Biochemist: The target is the restriction alleviation protein Lar from Actinomycetes: MTAGYKCPVCGYPGLTELPRTNEGGGSYEICWSCGFEFGVTDDDRGYTYDEWRAMWVERGMPWDSGSLHPKPEGWDPQGQLADL

The starting minibinder is: NNSPILIRQNLRFKANIPASRLAELEREVLAEVERETGVRPGERFLKVKIKGGRITLVAVRIEKEIDAPLSEAIALVERAEATAKRVIDRFSGQ

A model of the two together, with the target as the first chain:
Amino acid sequence: MTAGYKCPVCGYPGLTELPRTNEGGGSYEICWSCGFEFGVTDDDRGYTYDEWRAMWVERGMPWDSGSLHPKPEGWDPQGQLADL
Amino acid sequence: NNSPILIRQNLRFKANIPASRLAELEREVLAEVERETGVRPGERFLKVKIKGGRITLVAVRIEKEIDAPLSEAIALVERAEATAKRVIDRFSGQ
């Protein structure tokens, strides 16, 4: 489907699930852009969205290497983040 | 490791399975995924969500580096997904 949700960490518009369920647990989705794993990076590893974002920005806003999706042509992580 | 491809995926499946069957489900899903894909212990993990005594979500996490083209990494993930779905569906259909 073409519907997507915005990643609350990096602004990537292509999440397939809301980050948290109605029950409050994570979706277990991994954002293709910043690599945040909802329910793992936060619940298991203790990162906030803001902390992960700061780390991701400090590392140069890399496209997540484990996503198995090619970095989109013209991908603009700075602009993506600004729309957050 | 010399692989140019890192697989880091969390394959998610809706389910409706009694929580009491978790240990059996985990064992069978992970064993079948390993058999069909070669993904070894330490390279895959299983997590679940439970609501009202029932497993409502199964997440099969795979983290594996391979020295292969992207298309082969995608094929491995697709095989893992198909295998896991087949096993999970068997538990939900019981």
């Amino acid at each position: 489907m073409t519907a997507g949700y915005k990643c609350p960490v990096c602004g990537y518009p292509g999440l397939t699930e809301l980050p948290r369920t109605n029950e409050g647990g994570g979706s277990y989705e991994i954002c293709w852009s910043c690599g945040f794993e909802f329910g793992v990076t936060d619940d298991d590893r203790g990162y906030t969205y803001d902390e992960w974002r700061a780390m991701w920005v400090e590392r140069g806003m890399p496209w997540d290497s484990g996503s198995l999706h090619p970095k989109p042509e013209g991908w603009d992580p700075q602009g993506q983040l600004a729309d957050l | 490791n010399n692989s140019p491809i890192l697989i880091r995926q969390n394959l998610r499946f809706k389910a409706n399975i009694p929580a009491s069957r978790l240990a059996e489900l985990e064992r069978e899903v992970l064993a079948e995924v390993e058999r069909e894909t070669g993904v070894r212990p330490g390279e895959r993990f299983l997590k679940v969500k439970i609501k009202g005594g029932r497993i409502t979500l199964v997440a099969v996490r795979i983290e594996k580096e391979i020295d292969a083209p992207l298309s082969e990494a995608i094929a491995l993930v697709e095989r893992a997904e198909a295998t896991a779905k087949r096993v999970i569906d068997r538990f939900s259909g019981q």

Where do they meet?

Structural biologist: The binder's three strands face target Y28, I30, E37 and D44, while its first strand and second helix meet target G66 to L68. All structures and binding effects here are predictions, with no binder made or assayed.

Biochemist: What about mutating the binder's Q to N at position 9, R to V at 12 and R to K at 61?

Structural biologist: That is expected to reduce affinity. The shorter N9 loses hydrogen bonds to the target's G66 and S67 backbone, and V12 no longer rests on target Y28 and E29. K61 keeps the salt bridge to target E37.

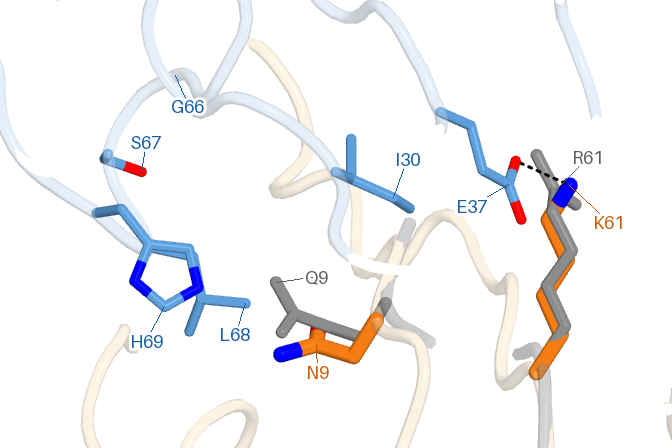
Q to N at 9 and R to K at 61 near target E37, G66 and S67, with old side chains gray, new ones orange and target residues blue. The close-ups each come from a single predicted structure, whose polar contacts are dashed; some don't hold up in repeat predictions, and the text doesn't count them.

Biochemist: L to E at position 6, with A to L at 59?

Structural biologist: Affinity is expected to drop. L59 still lies against target Y28, but E6 gives up leucine's contact with target G66, and binder R8 and Q9 lose their bonds to that glycine.

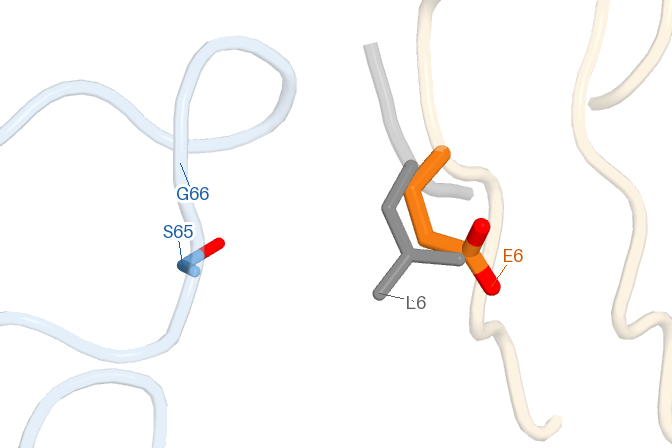
L to E at 6 beside target S65 and G66.

Biochemist: R to Q at position 8, Q to F at 9 and R to Q at 12?

Structural biologist: These are expected to reduce affinity sharply. No reliable pose emerges, so the new contacts are unknown. The parent's R8 pairs with target E37 and D64, and removing its charge may contribute.

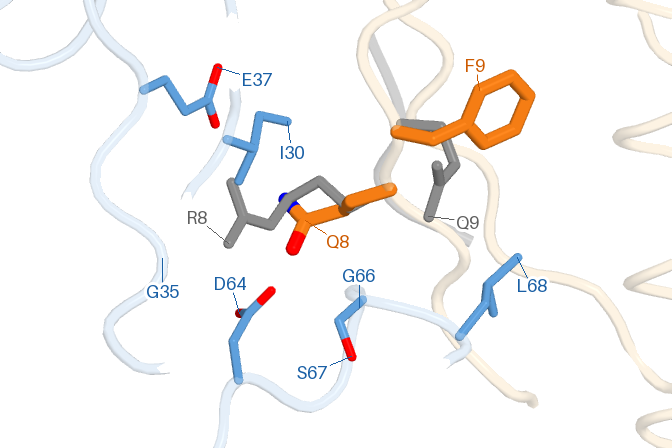
R to Q at 8 and Q to F at 9, overlaid on the parent's pose near target E37, D64 and G66.

Biochemist: R to V at position 12, with R to H at 61?

Structural biologist: The pair is expected to reduce affinity. V12 touches target Y28 but loses E29, while H61 replaces the salt bridge to target E37 with a hydrogen bond. Either could be responsible.

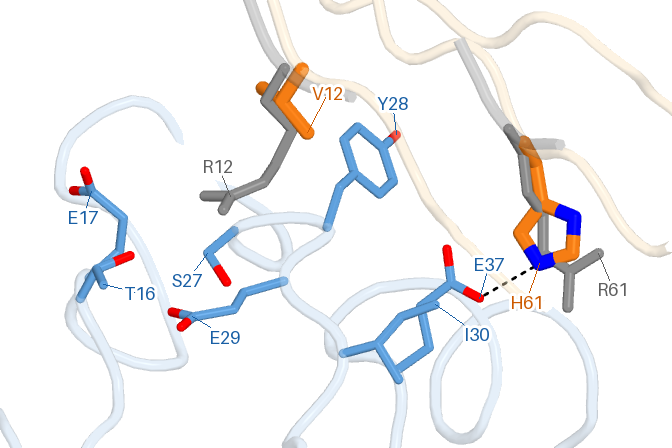
R to V at 12 and R to H at 61 with target Y28, E29 and E37.

Biochemist: N to S at position 10 and V to T at 48?

Structural biologist: This is expected to enhance affinity greatly, and it becomes the parent. S10 keeps the hydrogen bond to target Y28's backbone and the contact with I30, while T48 only grazes Y28. Binder R44 gains a salt bridge to target D44, though bonds to target G66 disappear. Serine may fit more easily, but neither mutation appears alone.

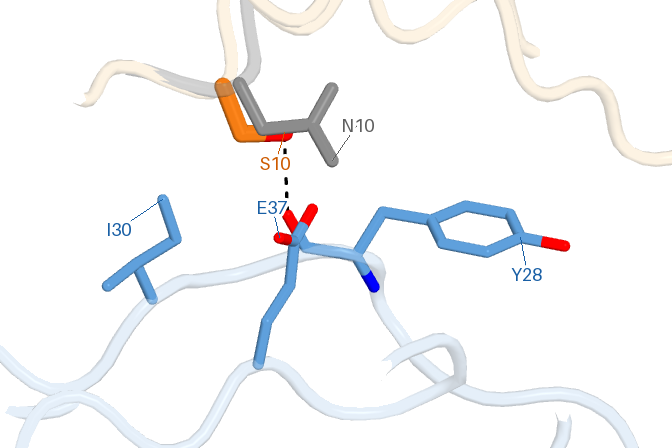
N to S at 10 beside target Y28 and I30.

Biochemist: S to A at position 10, R to Q at 44 and K to Q at 47?

Structural biologist: A large reduction in affinity is expected. Alanine lacks the hydroxyl and loses the bond to target Y28, and neither neutral glutamine preserves a salt bridge to target D44.

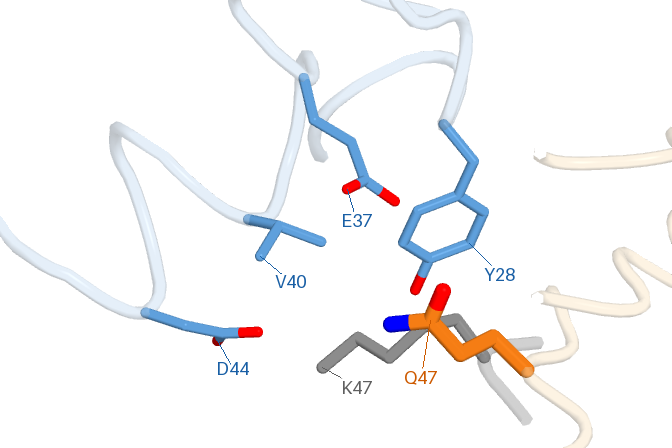
K to Q at 47 near target Y28 and D44.

Biochemist: L to M at position 6, with L to F at 70?

Structural biologist: Predicted affinity is essentially unchanged, so the parent stays. M6 only skims the target, and F70 keeps target L68 but loses S67. Bonds to target G66 return while those to E37 from binder R8 and to H69 from binder Q9 go, perhaps an even trade.

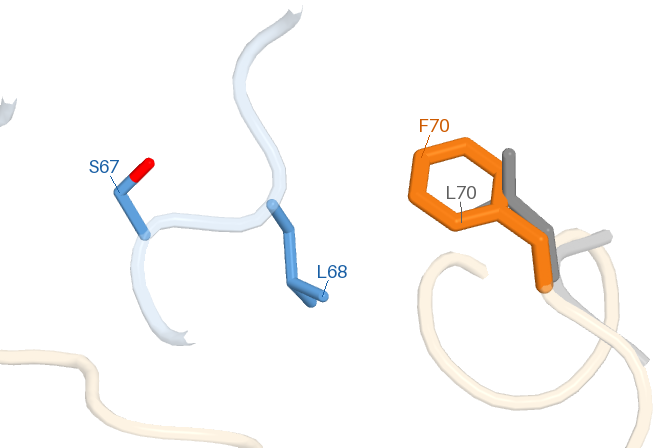
L to F at 70 beside target S67 and L68.

Biochemist: L to E at position 6, Q to W at 9 and I to V at 74?

Structural biologist: They are expected to reduce affinity. W9 trades glutamine's bond to target H69 for one to S67 and leans on both. E6 and V74 remain marginal, but binder I7 and L70 lose target L68, possibly costing hydrophobic burial.

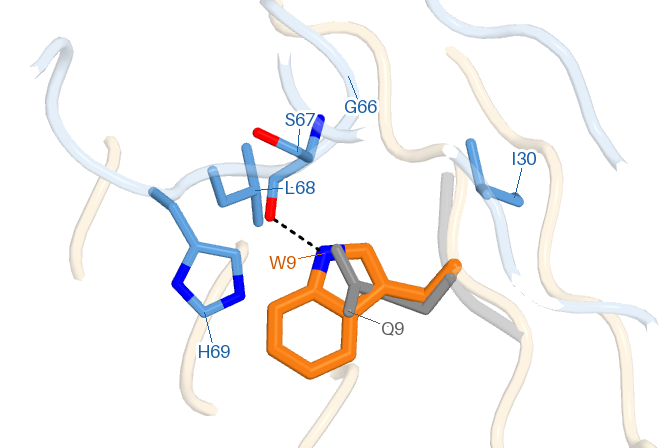
Q to W at 9 near target S67, L68 and H69.

Biochemist: R to L at position 12 and L to M at 57?

Structural biologist: Lower affinity is expected. L12 covers target Y28 and E29 as arginine does, and M57 stays peripheral. Losing positive charge near an acidic surface may matter, as may the broken salt bridge from binder R8 to target D64.

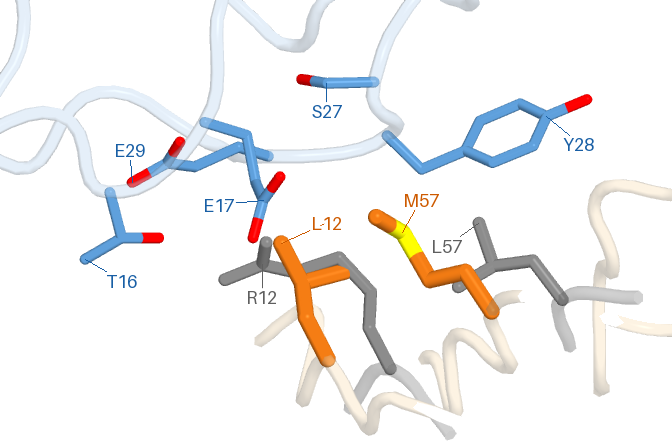
R to L at 12 and L to M at 57 near target Y28 and E29.

Biochemist: R to H at position 61, I to V at 62 and I to W at 66?

Structural biologist: These are expected to enhance affinity, giving a new parent. H61 lies against target E37 and hydrogen-bonds to it in place of a salt bridge. Binder R8 loses E37, but R8 and Q9 regain bonds to the target backbone at G66, and Q9 also at S67. V62 and W66 make no lasting target contact, so any contribution is probably indirect. Since H61 also appears in a design predicted to be weaker, it cannot take sole credit.

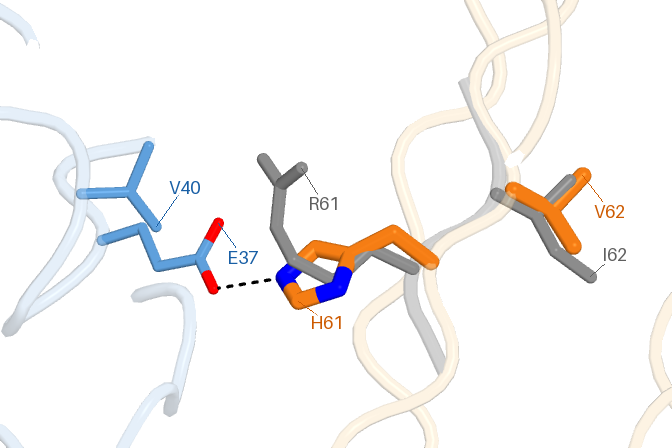
R to H at 61 and I to V at 62 near target E37 and V40.

Biochemist: L to N at position 6, K to A at 47 and K to E at 51?

Structural biologist: Affinity is expected to fall steeply. N6 changes little, but A47 loses target V40 and the salt bridge to D44, and E51 loses the salt bridge to target E23. Binder R44 picks up target D44, apparently without compensating.

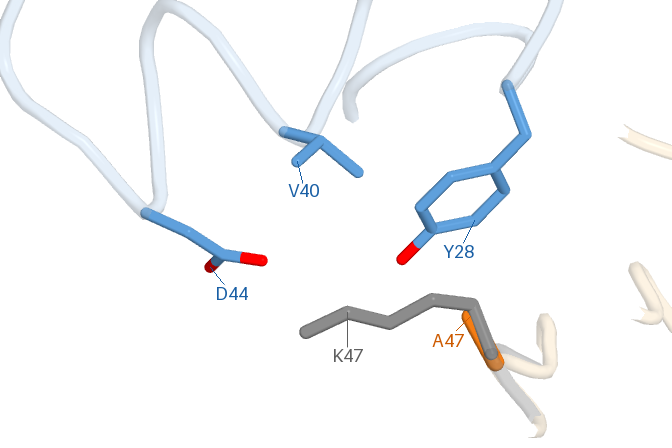
K to A at 47 with target Y28, V40 and D44.

Biochemist: I to R at position 5, R to K at 12 and G to L at 93?

Structural biologist: This set is expected to reduce affinity greatly. R5 largely loses isoleucine's contact with target S65, and L93 makes no stable contact. K12 leaves target E29 but gains bonds to E17 and S27, so the contacts explain the size of the drop poorly.

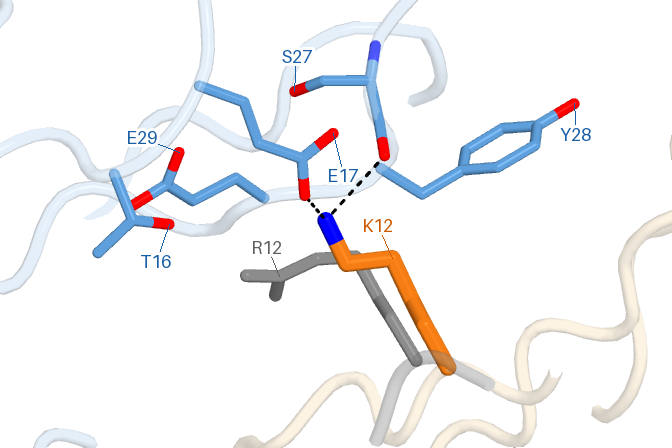
R to K at 12 among target E17, S27, Y28 and E29.

Biochemist: I to Q at position 5, S to R at 10 and V to I at 77?

Structural biologist: Much lower affinity is expected. Q5 swaps packing on target S65 for a hydrogen bond, and I77 keeps target L68. R10 loses the bond to target Y28's backbone and pairs with E37, which binder H61 releases, suggesting that arginine crowds this spot.

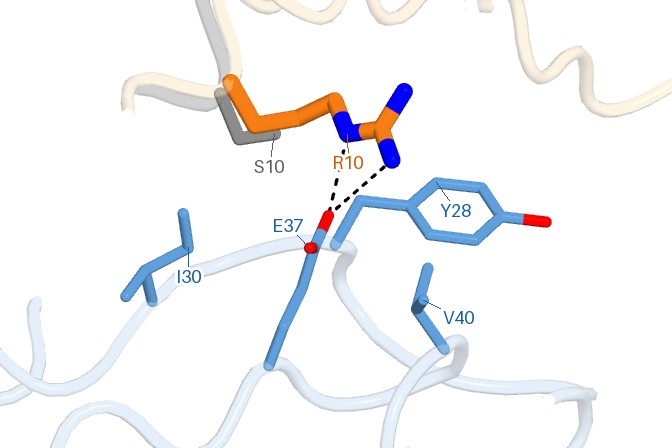
S to R at 10 with target Y28, I30 and E37.

Biochemist: Q to I at position 9 and S to P at 10?

Structural biologist: Together they are expected to reduce affinity substantially. Both touch the target, but I9 loses the hydrogen bonds to its G66 and S67, and P10 the one to its Y28. Proline may also distort the strand.

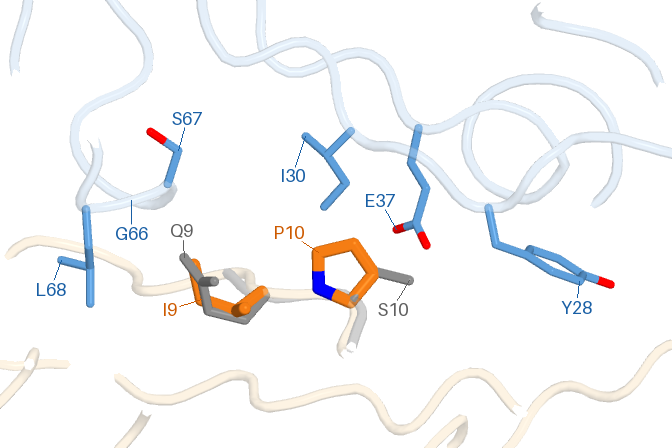
Q to I at 9 and S to P at 10 near target Y28, G66 and S67.

Biochemist: R to F at position 8, with Q to W at 9?

Structural biologist: Predicted affinity is far lower. F8 retains target I30 and the backbone pairing with G66, but loses arginine's bonds to G35 and D64. W9 rests on target L68 without glutamine's hydrogen bonds. Aromatic bulk seems a poor substitute for these polar links.

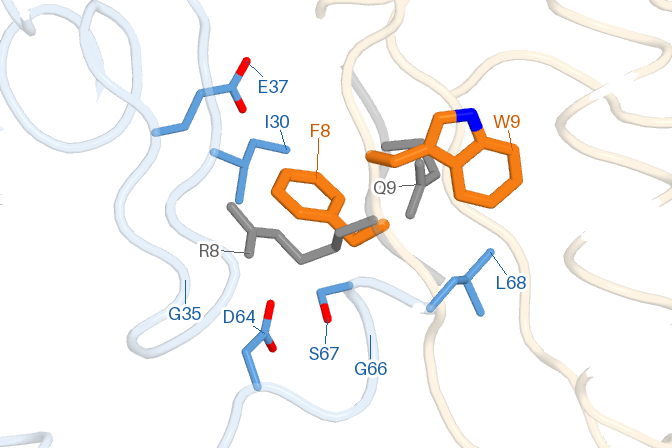
R to F at 8 and Q to W at 9 near target G35, D64 and L68.

Biochemist: I to V at position 7 and L to M at 57?

Structural biologist: That is expected to reduce affinity. The smaller V7 still meets target L68, and M57 now lies against target Y28, but binder V77 loses L68. Thinner coverage of that leucine is one possible cause.

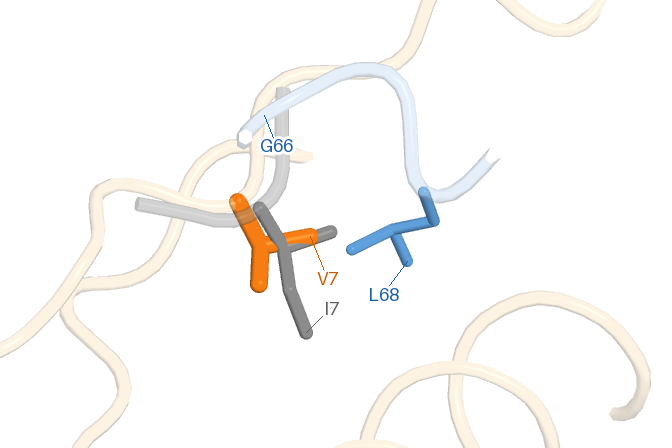
I to V at 7 beside target G66 and L68.

Biochemist: R to V at position 12, K to A at 47 and L to T at 57?

Structural biologist: A large loss of affinity is expected. V12 loses target E29, A47 loses target V40 and D44, and T57 no longer even grazes the target. Binder R8 and Q9 also release target G66.

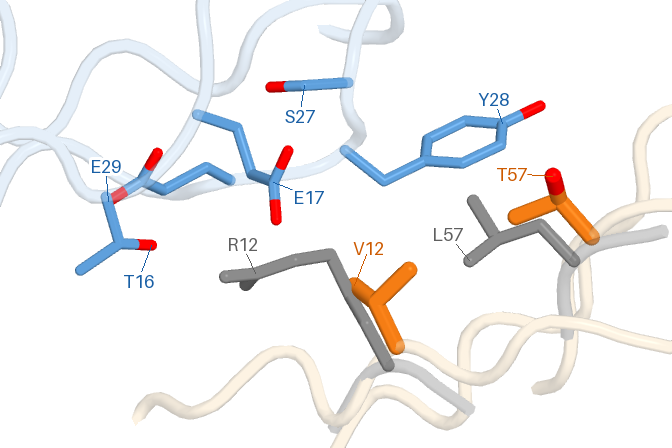
R to V at 12 and L to T at 57 near target Y28 and E29.

Biochemist: Which design is best overall?

Structural biologist: The one carrying S10, T48, H61, V62 and W66, with a confidently modelled interface and an expected affinity far above the start: NNSPILIRQSLRFKANIPASRLAELEREVLAEVERETGVRPGERFLKTKIKGGRITLVAVHVEKEWDAPLSEAIALVERAEATAKRVIDRFSGQ

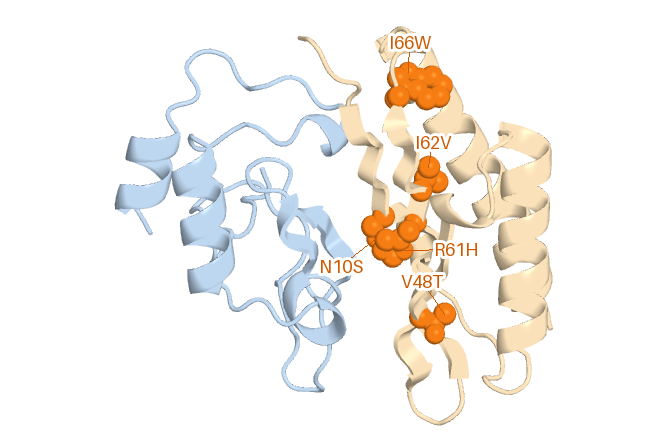
The final complex, target pale blue and binder pale orange, with changed side chains as orange spheres.

Biochemist: What does this target want from a binder?

Structural biologist: Every design combines mutations, so single-position preferences are inferences. The predictions favor a polar first strand: R8 for target G35 and D64, Q9 for the target backbone at G66 and S67, and a small hydrogen-bonding serine at 10 for target Y28.

They favor long, basic side chains facing the acidic surface, with R12 over target Y28 and E29, K47 at target D44 and K51 at target E23, plus a hydrogen-bond donor at 61 for target E37. Nonpolar I7, A73 and V77 cover target L68, and I5 meets target S65.

They disfavor removing those positive charges, replacing Q9 with a shorter or hydrophobic residue, and putting alanine, arginine or proline at 10.